A binder for this site on a DNA-binding protein from Bradyrhizobium has to cover a largely helical surface where leucine, isoleucine and aromatic side chains lie among acidic and basic ones. It must bury the nonpolar groups while accommodating charges of both signs. Every structure and binding change described here is a computational prediction rather than an experimental observation.

Target sequence: MSTDTEHAALLEQIAAELRERPHQRNWIAQFRDCEALPLSRAAEIAGADPETIRRWCVAAEHTDRPLGYLVGGLWLVDMPELMRQLETRRGERACRAAEARLEKYREQQSIALLGCATA

Starting design, an 87-residue minibinder: SKEEFVEIVKEIVKKAEEENIVEFVVEGEKKRYNLKNISEEELLDFMLDFTELSIEMYKEKGVSGEFLHYATMQIFKFVIKIAEENN

Predicted starting complex, target first:
């Protein structure tokens, strides 16, 4: 399955929801402190089955500390929170391994923004 | 191209930091947002317009969807923080 297509589908769904502006979703708060990835990539970084991550997202939905956000039928996973839940659920070693994969992912994807943001 | 998108992002970041202004062109229309005292509705308008630019880059310029998605999230975070620092 193409990761590009999954990410593009999420962009389309984000646009659709921003047009509709459902009043119960606080988009500004969601993006202020959130580093979010689609379910398949989040699971790959976590070293976990995507279904496991999805179940965690569902369980935390509508709580005061959600793991992910459902956007047009697609899960967008809060990666810092996933790292915290991995430590709790699977221990420090699993968390450190996932954090290392997340850092590699950040490095791979962030060249343009790091170049732009550096003052 | 990816390089075209990167230059757009660089200009957005520079103006946002130096002038508290975000400007870009999407669907042939120039968009401009003043981050000083920007309302939540205006921030959402910015987020929609920039997402549309990213979709345009994917569909019309062949830029990687994963790169665009990641960059879009980072730009959202960056602009929101500047707006909050200035209000």
């Amino acid at each position: 399955m193409s990761t590009d297509t999954e990410h593009a589908a999420l962009l389309e769904q984000i646009a659709a929801e921003l047009r509709e502006r459902p009043h119960q979703r606080n988009w500004i708060a969601q993006f202020r402190d959130c580093e979010a990835l689609p379910l398949s990539r989040a699971a790959e970084i976590a070293g976990a089955d995507p279904e496991t991550i999805r179940r965690w997202c569902v369980a935390a939905e509508h709580t005061d500390r959600p793991l992910g956000y459902l956007v047009g039928g697609l899960w967008l996973v809060d990666m810092p929170e996933l790292m915290r839940q991995l430590e709790t659920r699977r221990g420090e070693r699993a968390c450190r391994a996932a954090e290392a994969r997340l850092e590699k992912y950040r490095e791979q994807q962030s060249i343009a923004l790091l170049g732009c943001a550096t003052a | 191209s990816k390089e075209e998108f990167v230059e757009i992002v660089k200009e957005i970041v520079k103006k946002a930091e130096e002038e508290n202004i975000v400007e870009f062109v999407v669907e042939g229309e120039k968009k401009r947002y003043n981050l000083k005292n920007i309302s939540e509705e205006e921030l959402l308008d910015f987020m929609l317009d920039f997402t549309e630019l990213s979709i345009e880059m994917y569909k019309e310029k062949g830029v990687s969807g994963e790169f665009l998605h990641y960059a879009t999230m980072q730009i959202f975070k960056f602009v929101i923080k500047i707006a909050e620092e200035n209000n």

The binder engages the target mainly through its second and third helices. Each variant is built on and compared with the reference, the best design so far, which is initially the starting design. All substitutions are in the binder.

Gly65Thr leaves predicted binding about the same. At the start of the third helix, threonine keeps glycine's backbone hydrogen bond to target Asp4, bonds further to that residue and rests against target His7 and Ala8. Binder Ser64 and Glu66 lose their own hydrogen bonds to Asp4, which may cancel the gain.

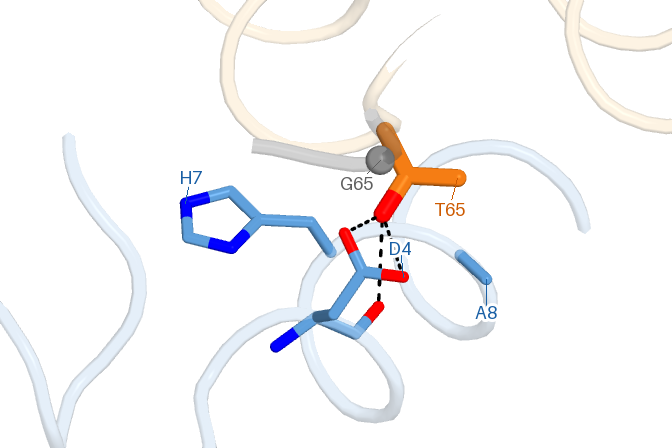
Gly65Thr beside target Asp4, His7 and Ala8, with the old residue in gray, the new one in orange and target residues in blue. Each close-up shows one of several predicted models, with close polar atoms joined by dashes; the text counts only contacts that most of the models share.

Leu43Lys is expected neither to help nor to hurt. Both side chains at this second-helix position lie against target Ile28, and the hydrocarbon stem of lysine can plausibly stand in for leucine.

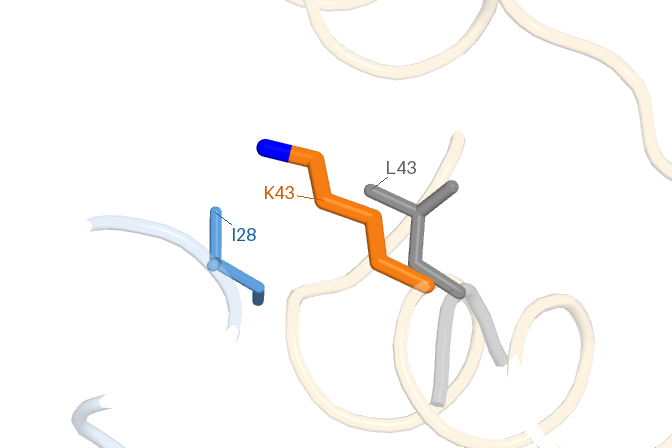
Leu43Lys beside target Ile28.

Glu66Lys is disfavored by the calculation. Near the start of the third helix, glutamate forms a salt bridge with target Arg41 and a hydrogen bond with target Tyr105, although it sits close to the like charge of target Asp4. Lysine loses both interactions and brings a positive charge near Arg41, a likely source of the penalty. The reference keeps Glu66.

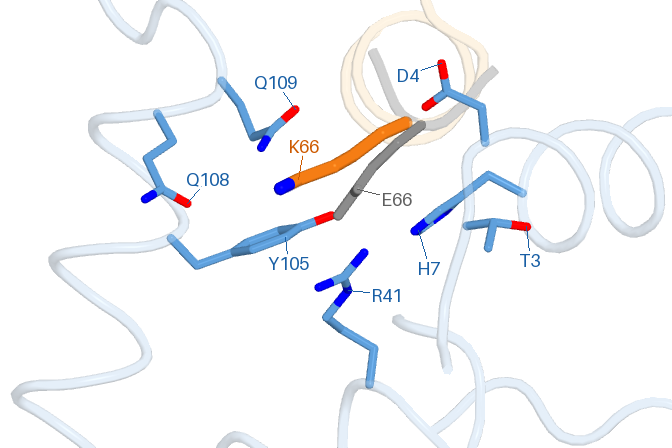
Glu66Lys among target Asp4, His7, Arg41 and Tyr105.

The calculation is indifferent to Lys81Gly. Neither residue at this third-helix position holds a steady contact with the target, so removing the side chain sacrifices little at the interface.

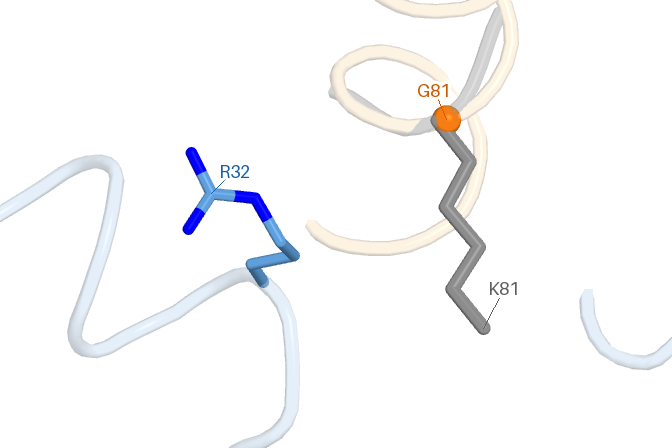
Lys81Gly with target Arg32.

Ile80Val binds about as well as the reference in the prediction. Isoleucine reaches from the third helix to target Ile28, Phe31 and Arg32, whereas the shorter valine reaches only Ile28. The lost contacts appear to be dispensable.

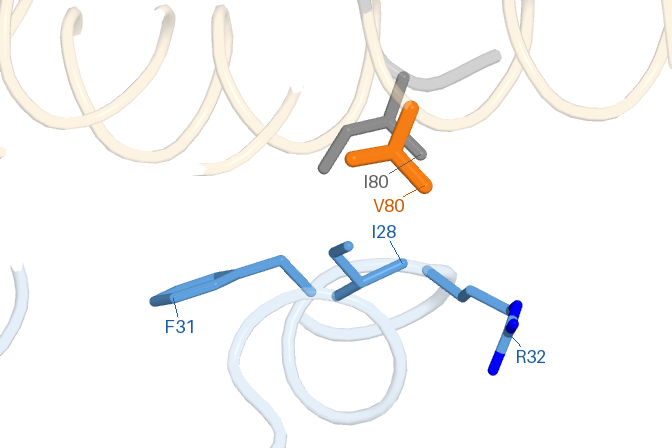
Ile80Val with target Ile28, Phe31 and Arg32.

Ser64Pro makes no appreciable difference to predicted binding. Serine, in the loop before the third helix, hydrogen-bonds to target Asp4, while proline only grazes it. This bond seems to contribute little, perhaps because water can replace it.

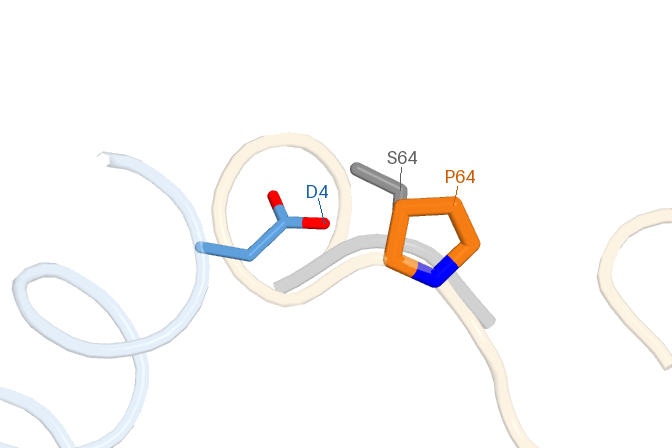
Ser64Pro beside target Asp4.

Ser54Ala is likewise neutral in the calculation. Both small side chains on the second helix make only glancing contact with target Leu11, so dropping the hydroxyl changes little. The starting design remains the reference.

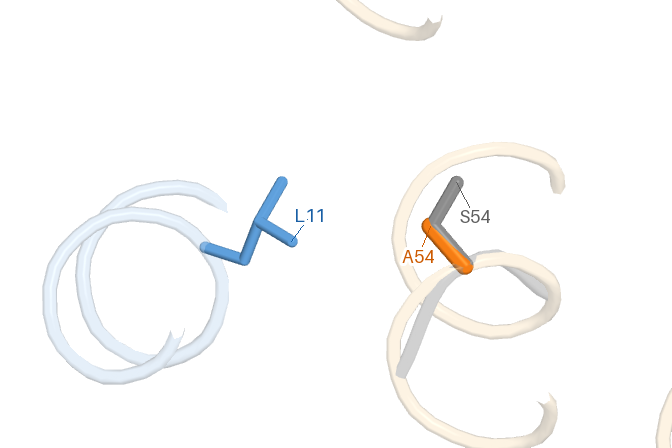
Ser54Ala near target Leu11.

Together, Glu40Asp and Met73Lys yield neither a better nor a poorer predicted binder. Aspartate on the second helix preserves glutamate's contact with target Ile28. Lysine on the third lies against target Phe31, as methionine does, and adds a hydrogen bond to the backbone of target Ala36. The cost of removing water from its charged group may offset that bond.

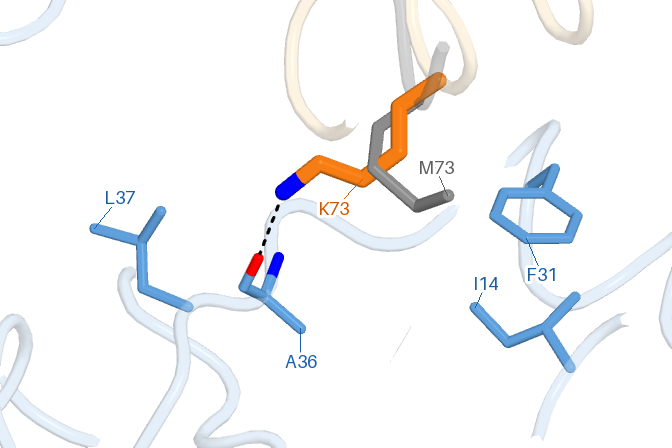
Met73Lys with target Phe31 and Ala36.

The combination of Tyr70Glu and Ile80Leu is expected to hurt. Tyr70, on the third helix, lies against target Tyr105 and Gln109. Glutamate retains Gln109 and gains a salt bridge to target Arg106, but gives up Tyr105. Leu80 touches the same target residues as isoleucine, so loss of the aromatic ring is the likelier cause, although the substitutions are not tested separately. Neither is kept.

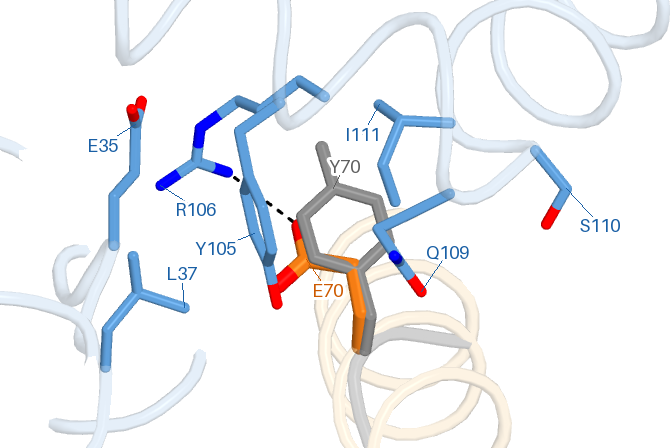
Tyr70Glu with target Tyr105, Arg106 and Gln109.

Lys59Arg with Phe67Leu gives a better predicted binder. Arginine maintains lysine's salt bridge from the second helix to target Glu12. On the third helix, phenylalanine contacts target Ala112, whereas leucine contacts both Ala112 and Leu113. Binder Lys2, Val6 and Val9 also settle against this patch, although the valines do so in some neutral variants too. Closer nonpolar packing is a plausible explanation, but neither substitution can be credited alone. Both enter the reference.

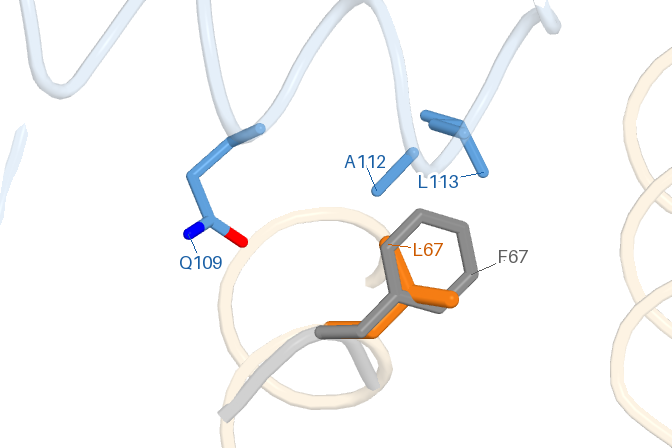
Phe67Leu with target Gln109, Ala112 and Leu113.

Ser54Thr plus Tyr70Lys is a poorer predicted binder than this new reference. Threonine, like serine, scarcely reaches target Leu11. Tyr70 now covers target Gln109 and Leu113, but lysine keeps only Gln109, and binder Lys2 and Leu67 lose contact with target Ala112. Loosened packing on this patch may explain the decline, though a contribution from Thr54 cannot be excluded. The pair is dropped.

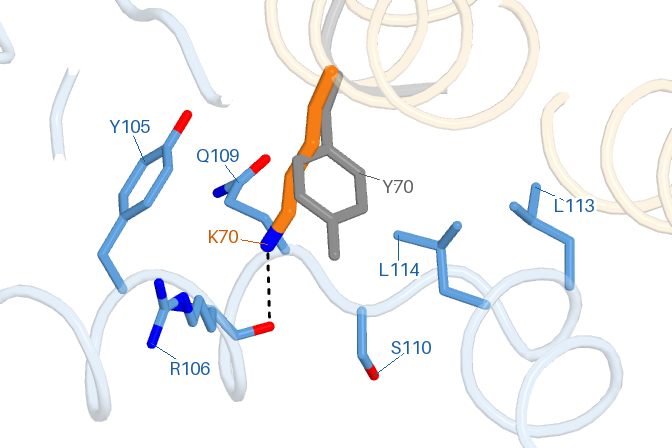
Tyr70Lys with target Gln109 and Leu113.

Glu40Tyr paired with Lys77Ile is neither favored nor disfavored. Tyrosine keeps the contact with target Ile28, extends to target His23 and hydrogen-bonds to the backbone of target Trp27. At position 77 in the third helix, both residues merely brush target Phe31, Arg32 and Cys34. Binder Glu41 loses a backbone hydrogen bond to target Arg21, so the result may reflect an exchange of similarly useful contacts.

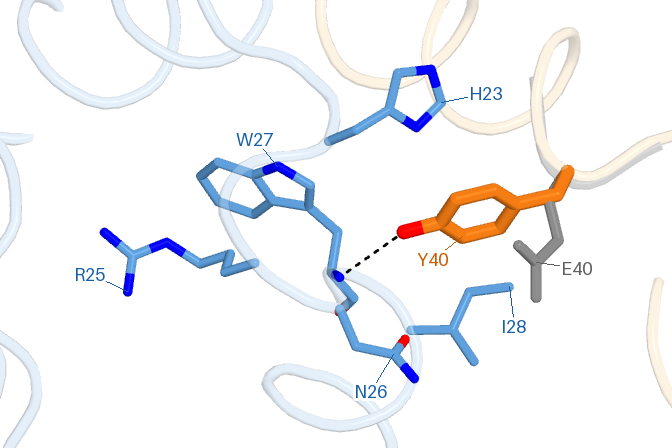
Glu40Tyr with target His23, Trp27 and Ile28.

The calculation disfavors Lys2Phe combined with Tyr70Thr. Phenylalanine on the first helix meets target Ala112, just as lysine does. Thr70 hydrogen-bonds to target Gln109 but falls short of target Leu113, while binder Leu67 loses target Ala112 and binder Glu66 and His69 lose hydrogen bonds to target His7. Every variant lacking Tyr70 has lost ground, which suggests that its broad ring matters, although each carries a second substitution. The reference is unchanged.

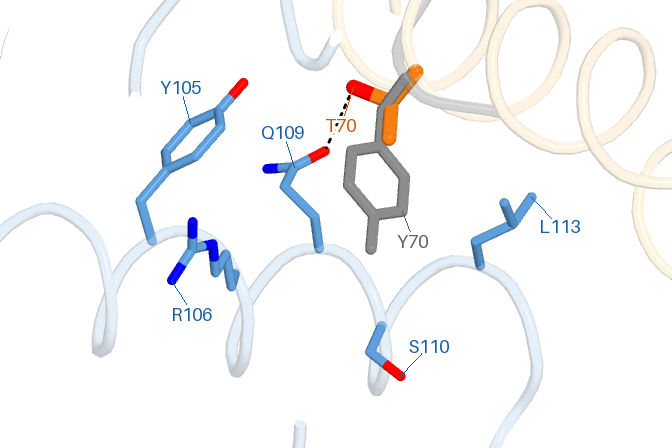
Tyr70Thr with target Gln109 and Leu113.

Predicted binding holds steady with Phe5Ile and Glu84Ile. Phe5, on the first helix, only skims target Leu113, and isoleucine there has no lasting contact. Near the end of the third helix, Ile84 still lies against target Arg32 but cannot form glutamate's salt bridge, suggesting that this peripheral ion pair is worth little.

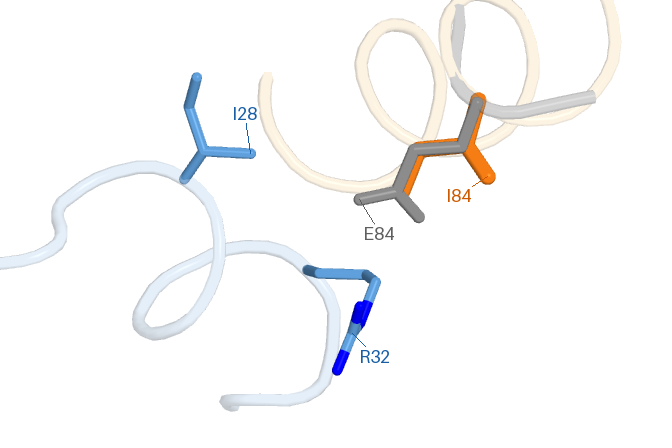
Glu84Ile with target Ile28 and Arg32.

Glu66Thr is strongly favored by the calculation. Threonine preserves the backbone hydrogen bond to target Asp4 and the packing against target His7 and Tyr105. It gives up glutamate's hydrogen bonds to His7 and Tyr105 and its salt bridge to target Arg41, and instead hydrogen-bonds to both Asp4 and Arg41. Between these opposite charges, glutamate or lysine must approach a like charge, whereas a neutral hydroxyl can donate to the acid and accept from the base. This probably explains why threonine outperforms both, and Thr66 joins the reference.

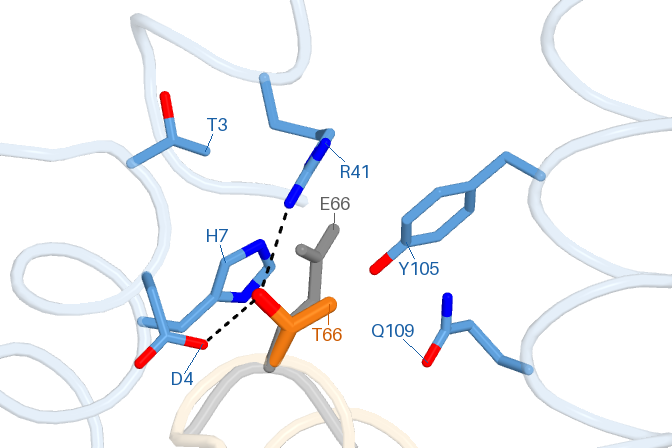
Glu66Thr among target Asp4, His7, Arg41 and Tyr105.

Phe76Ile is expected to help. Both side chains on the third helix lie against target Phe31, so the direct contact does not explain the gain. Nearby, binder Met47 picks up target Trp27 and Ile28, and binder Glu41 hydrogen-bonds to target His23. Meanwhile, binder Met73 leaves Phe31, and binder Leu44 and Asp45 lose their hold on target Arg21. The smaller side chain may let the second helix seat differently. Ile76 is carried forward.

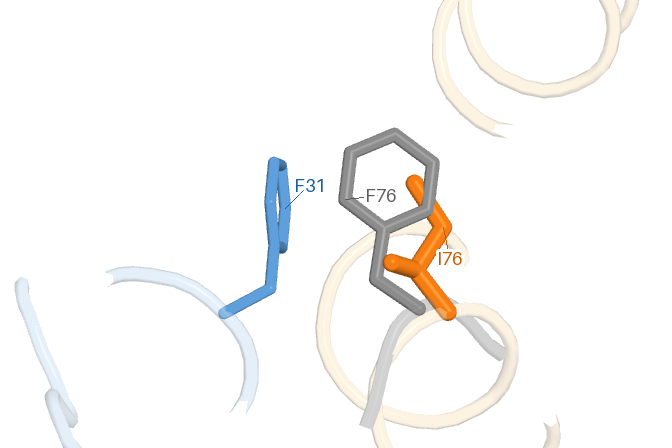
Phe76Ile beside target Phe31.

The best design overall combines Lys59Arg, Glu66Thr, Phe67Leu and Phe76Ile. It is a far better predicted binder than the starting design, and its interface is modelled with confidence.

Final sequence: SKEEFVEIVKEIVKKAEEENIVEFVVEGEKKRYNLKNISEEELLDFMLDFTELSIEMYREKGVSGTLLHYATMQIIKFVIKIAEENN

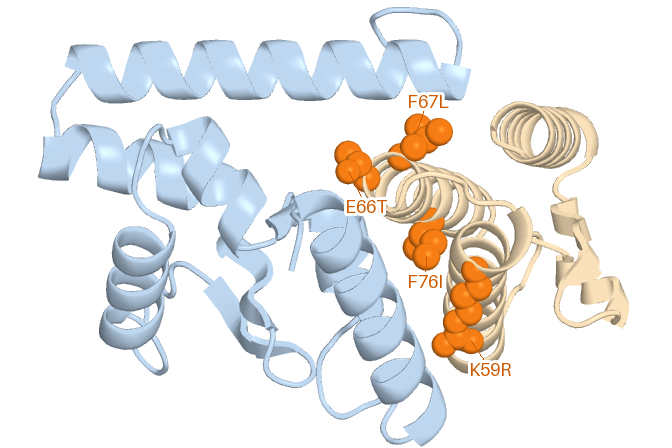
The final complex, with the target in pale blue, the binder in pale orange and side chains that differ from the start as orange spheres.

For this target, the predictions favor a small, neutral hydrogen-bonding side chain at binder position 66, where threonine bridges target Asp4 and Arg41. They favor isoleucine over phenylalanine at position 76, against target Phe31. They also support binder Leu67 and Tyr70 over target Leu113 and its neighbors, with binder Arg59 opposite target Glu12, although this evidence comes from paired substitutions.

The modelled interface further rests on binder Met47, Leu48, Thr51 and Ile55, which cover the nonpolar strip including target Leu11, Ala15 and Leu18, and on a salt bridge from binder Glu52 to target Arg19. None of these binder positions is varied. Binder positions 40, 43, 64, 65, 81 and 84 tolerate the changes tried, and extra contacts at 40 or 65 bring no predicted gain. The calculations argue against a charge at position 66, especially a positive one, and more tentatively against trading the ring at position 70 for a charged or small polar side chain.